The target is a DUF3806 domain-containing protein from Alphaproteobacteria.

Target sequence: MPEPLTLAPEEQEWLDLARGWIKGHFANNPDEAYDTIEGKLAVIRANLAQGWVGPEDTWKLQSLGIAMGDALAQDLMLDWVTVDDEYGRQPALNWPGTSILCFPVTMISQRVEEGERIDIDMMYEQTREQLNEIAFGGDAE

Starting binder: MSRAKRLLRLAEAIEKISPDIFYPGSDELIEELEEVAKEVEDEEILERIRKAIKRLKEVIEESREWRRRR

Every structure and every effect on binding here is a computational prediction rather than a measurement.

## Design 1: L10V

Problem: Is L10V bad news for binding?

Solution: Yes, predicted binding weakens. L10, in the binder's first helix, rests against target I134 and G137. Valine reaches only G137, and its smaller side chain may bury less surface.

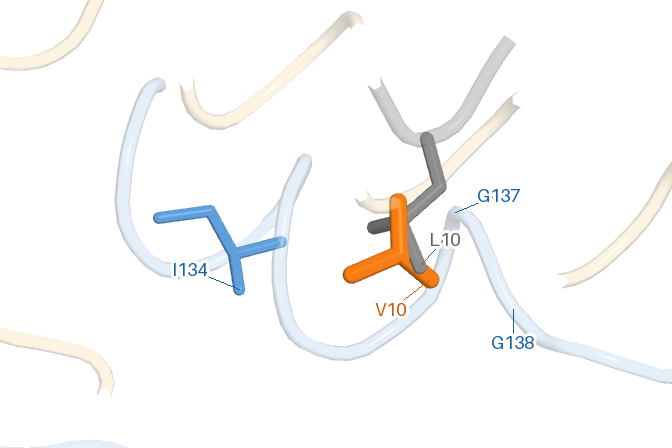
L10V near target I134, G137 and G138, with the old side chain gray, the new one orange and target residues blue. Throughout, dashed lines are the polar contacts of just the one model drawn; a bond that most other predictions lack is treated as absent in the text.

## Design 2: I21V/R70E

Problem: Evaluate I21V/R70E: better binder, worse or equivalent?

Solution: Much worse, by prediction, with no reliable binding arrangement. In the baseline, I21 on the binder's strand contacts target L131, while the terminal R70 hydrogen-bonds to target Q90 and touches T106. Either the trimmed hydrophobic group or the reversed charge could be responsible.

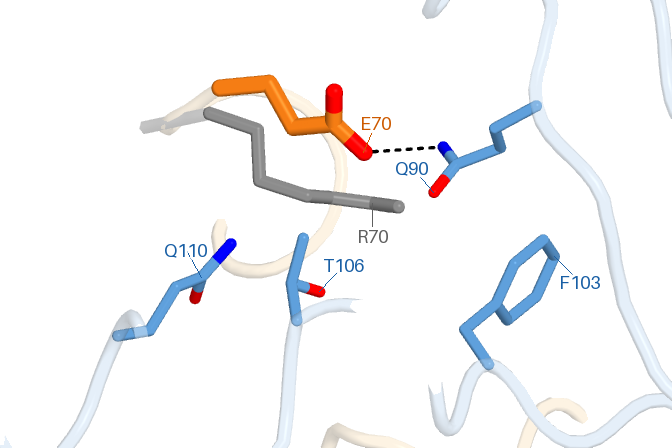
R70E beside target Q90, F103, T106 and Q110.

## Design 3: I14V/P24Q

Problem: Is I14V/P24Q favourable for binding?

Solution: Yes, the predicted gain is large, and this becomes the baseline. In the first helix, V14 settles against target I134, which isoleucine only grazed. Just past the strand, Q24 keeps proline's contacts with target M1 and S99, reaches L101 and hydrogen-bonds to P2's backbone. It also pairs backbone to backbone with S99, plausibly using the amide hydrogen that proline lacks. The changes arrive together, so neither earns sole credit.

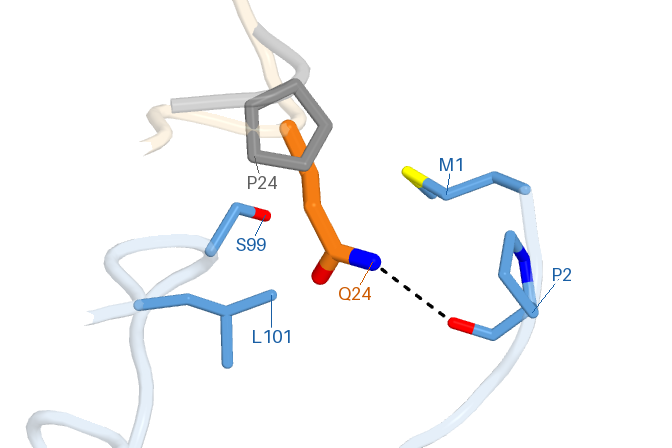
P24Q beside target M1, P2, S99 and L101.

## Design 4: L10M/S18T/R67K/R70M

Problem: What does L10M/S18T/R67K/R70M do to binding?

Solution: It impairs predicted binding. M10 adds target G137, loop residue T18 hydrogen-bonds to target R111, and M70 adds Q90 and F103. In the third helix, K67 preserves arginine's salt bridge to target D85. However, binder V14, Y23 and Q24 lose contacts with I134, S99 and P2, respectively, which may outweigh the additions.

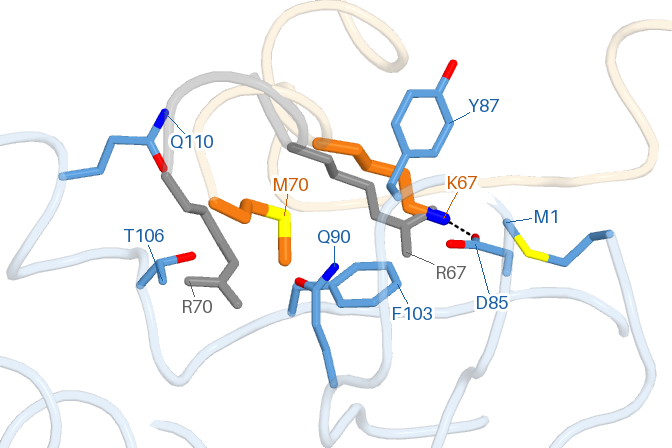
R67K and R70M near target D85, Y87, Q90, F103 and T106.

## Design 5: R9F/A13D/I21R/R69L

Problem: How does R9F/A13D/I21R/R69L fare against the baseline?

Solution: It fares far worse in prediction, yielding no trustworthy complex. Helical R9 and R69 give up the charges that pair with target E141 and E114. Meanwhile, charge enters at helical A13, beside target E133 and I134, and at I21, against L131. Any of these could hurt.

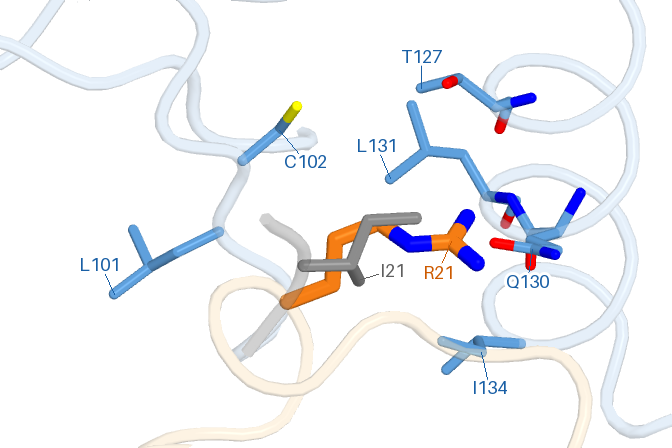
I21R laid onto the baseline's pose, near target L101, C102, L131 and I134.

## Design 6: R67W

Problem: Is R67W bad news for binding?

Solution: Yes, the predicted loss is large. Tryptophan still lies against target Y87 and F103 but cannot form the salt bridge to D85. Aromatic packing apparently cannot replace that charge pair.

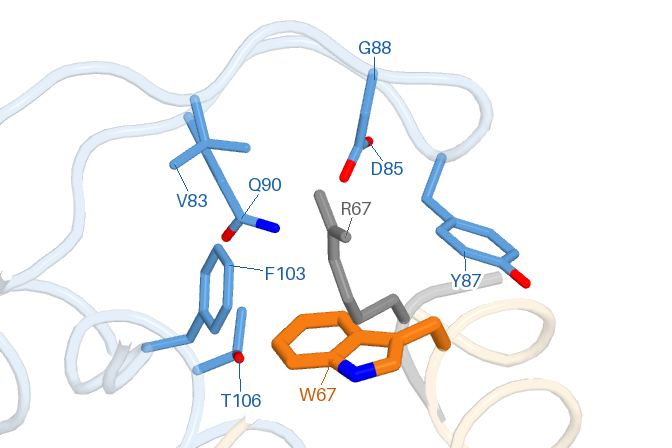
R67W beside target D85, Y87 and F103.

## Design 7: F22I

Problem: Evaluate F22I: better binder, worse or equivalent?

Solution: A better binder, by prediction, and the new baseline. This strand position keeps its backbone hydrogen bond with target L101, while its side chain moves from L101 to F103. Binder I21 also gains target C102. Isoleucine's branched shape favours strands and may improve the fit. Binder Q24 loses its bond to P2, which therefore seems dispensable.

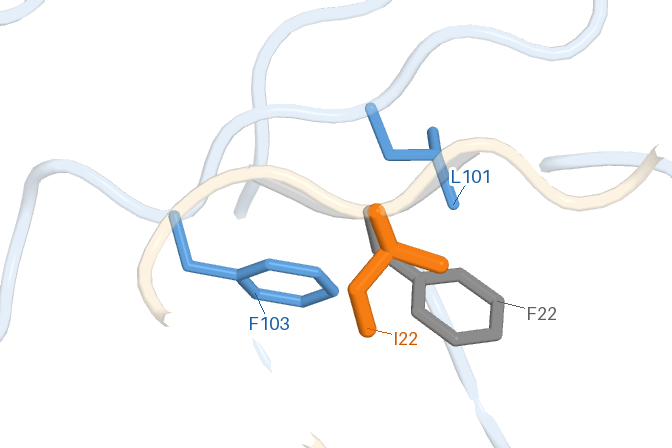
F22I beside target L101 and F103.

## Design 8: Q24M/R67E

Problem: Is Q24M/R67E favourable for binding?

Solution: No, it is predicted to be strongly unfavourable. M24 reproduces glutamine's contacts, but E67 puts negative charge beside target D85 and loses F103. Binder W66 and R70 shed contacts too. Repulsion is the likelier cause, though it is not tested alone.

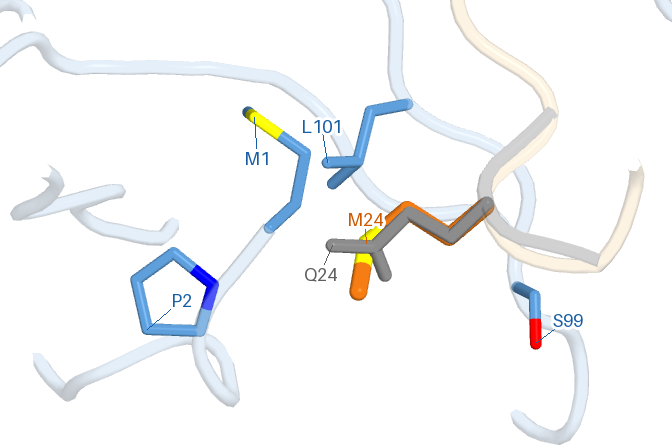
Q24M beside target M1, P2, S99 and L101.

## Design 9: A13K/I17L/S18H/D20I

Problem: What does A13K/I17L/S18H/D20I do to binding?

Solution: It severely impairs predicted binding. K13 gains a salt bridge to target E133 but leaves I134. In the loop before the strand, L17 trades I134 for Q130, H18 hydrogen-bonds to target R111, and I20 keeps its backbone bond with F103 but loses aspartate's salt bridge to R111. The new interactions seem not to repay those losses.

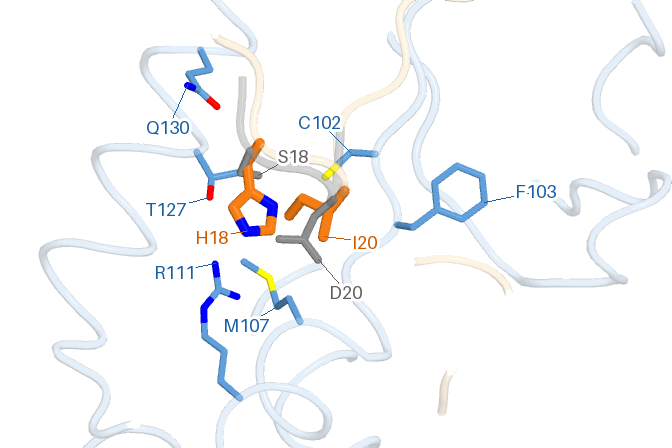
D20I and S18H near target F103, M107, R111 and Q130.

## Design 10: I22P/Q24A

Problem: How does I22P/Q24A fare against the baseline?

Solution: Far worse, with no dependable pose predicted. These binder positions pair with the backbones of target L101 and S99. Alanine can still do that, whereas proline cannot donate a backbone hydrogen bond and probably disrupts the strand.

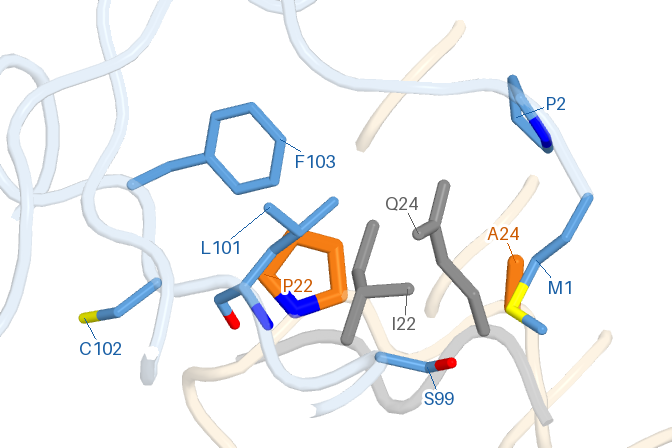
Q24A and I22P laid onto the baseline's pose, near target S99, L101 and F103.

## Design 11: I17S/S18N/Q24A/S63K

Problem: Is I17S/S18N/Q24A/S63K bad news for binding?

Solution: No, predicted binding improves, and all these changes enter the baseline. S17 trades target I134 for Q130, while N18 adds hydrogen bonds to T127 and Q130, a plausible source of the gain. A24 loses L101 but retains backbone pairing with S99, pointing to proline as the trouble in design 10. Third-helix position 63 has no lasting target contact before or after.

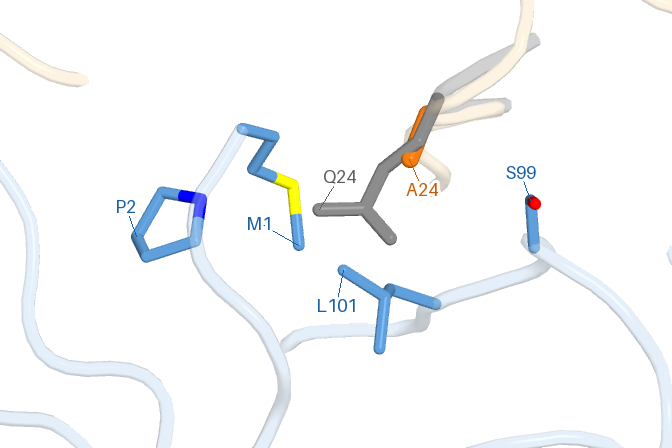
Q24A beside target M1, P2, S99 and L101.

## Design 12: P19L/D20S/A24V/R64Q

Problem: Evaluate P19L/D20S/A24V/R64Q: better binder, worse or equivalent?

Solution: Worse, by prediction. In the loop, L19 loses proline's faint contact with target R111, and S20 loses the salt bridge to it. V24 reaches target L101, and Q64 in the third helix stays against Y87. As in design 9, the missing aspartate is a suspect.

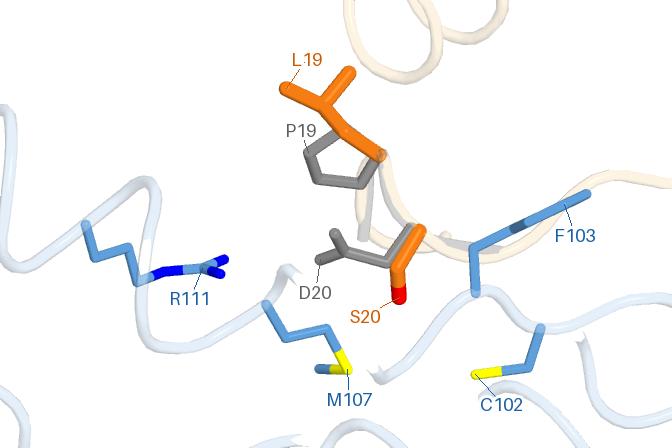
D20S and P19L near target F103, M107 and R111.

## Design 13: R67K

Problem: Is R67K favourable for binding?

Solution: It is predicted to be neutral, so arginine stays. Lysine preserves the salt bridge to target D85 and the packing against Y87 and F103. Beside the tryptophan and glutamate results, this suggests that positive charge is what matters.

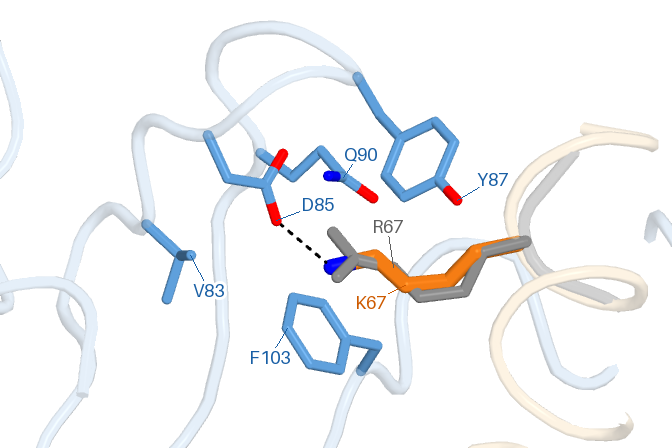
R67K beside target D85, Y87 and F103.

## Design 14: V14M/R64G

Problem: What does V14M/R64G do to binding?

Solution: It weakens predicted binding. M14 still meets target I134, but G64 nearly loses Y87. Binder W66 also loses a hydrogen bond to target Q110, and binder R69 its salt bridge to E114. Glycine may loosen the third helix, though methionine could contribute.

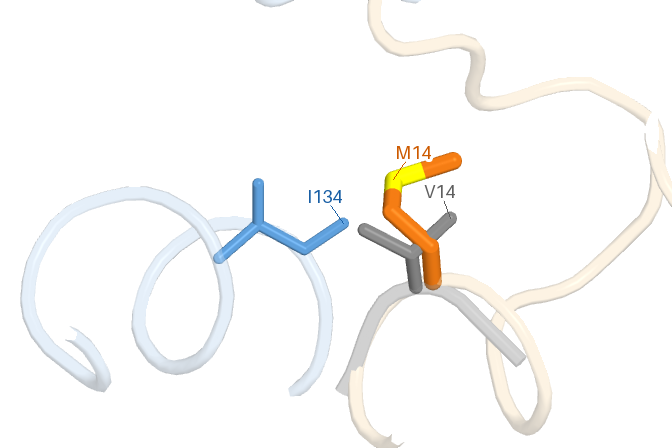
V14M beside target I134.

## Design 15: I21D

Problem: How does I21D fare against the baseline?

Solution: Far worse in prediction, and the binder shifts. D21 abandons target L131 and takes over binder D20's role with F103, M107 and R111. Binder I22 moves to L131, and binder N18 loses hydrogen bonds to T127 and Q130. The strand appears to slip by one residue, keeping the charge out of a hydrophobic site.

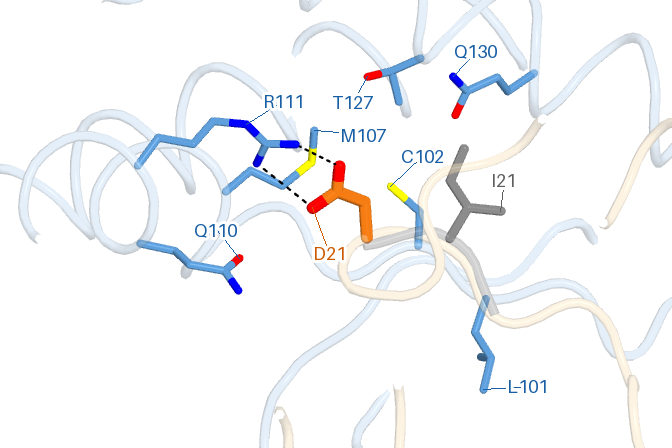
I21D near target L101, M107, R111 and Q130.

## Design 16: L10I

Problem: Is L10I bad news for binding?

Solution: No, predicted binding is about the same, and leucine stays. Isoleucine trades target I134 for G138. Losing I134 therefore cannot fully explain valine's result in design 1, and side-chain size may matter more.

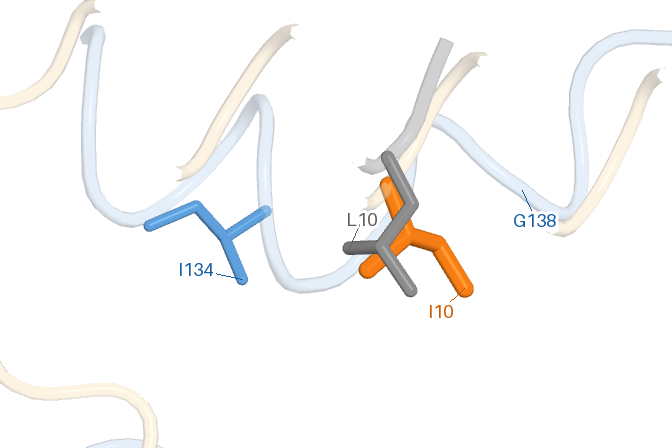
L10I beside target I134 and G138.

## Design 17: R6I

Problem: Evaluate R6I: better binder, worse or equivalent?

Solution: Equivalent, by prediction, so the baseline stands. R6, early in the first helix, touches target G138, while isoleucine makes no persistent contact. This peripheral interaction seems to add little.

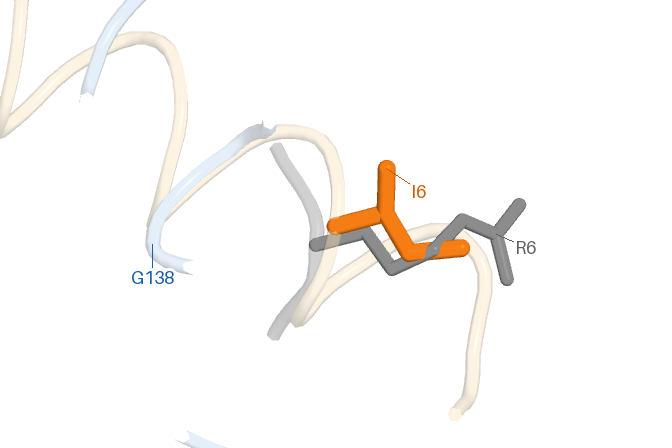
R6I beside target G138.

## What the target wants

Design 11 is the best overall, predicted to bind far better than the start. It carries I14V/I17S/S18N/F22I/P24A/S63K.

Final binder: MSRAKRLLRLAEAVEKSNPDIIYAGSDELIEELEEVAKEVEDEEILERIRKAIKRLKEVIEEKREWRRRR

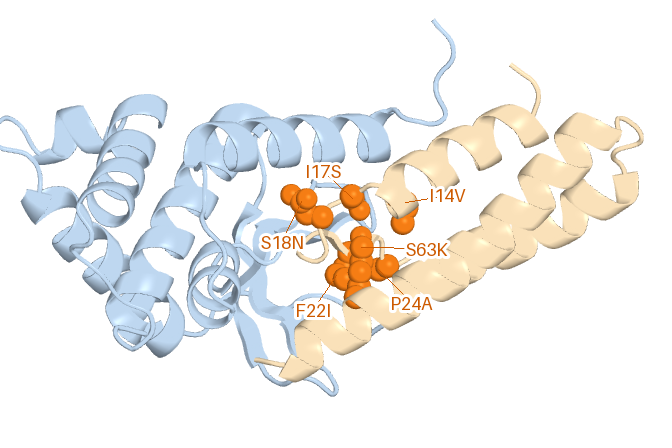
The final complex, with the target pale blue, the binder pale orange and side chains that differ from the start as orange spheres.

The predictions favour a binder strand whose positions 20, 22 and 24 pair with the backbones of target F103, L101 and S99. Isoleucine suits 21, against L131, and beats phenylalanine at 22. Position 24 seems to need an available backbone amide more than a long side chain. Avoid charge at 21 and proline at 22 or 24.

The clearest charge preference is arginine or lysine at binder 67, facing target D85, where tryptophan and glutamate designs do poorly. Combined changes also support, less directly, binder D20 opposite R111, N18 near T127 and Q130, and R64 against Y87.

Around target I134, the predictions favour nonpolar binder residues: leucine or isoleucine rather than valine at 10 and, more tentatively, alanine at 13 and valine at 14.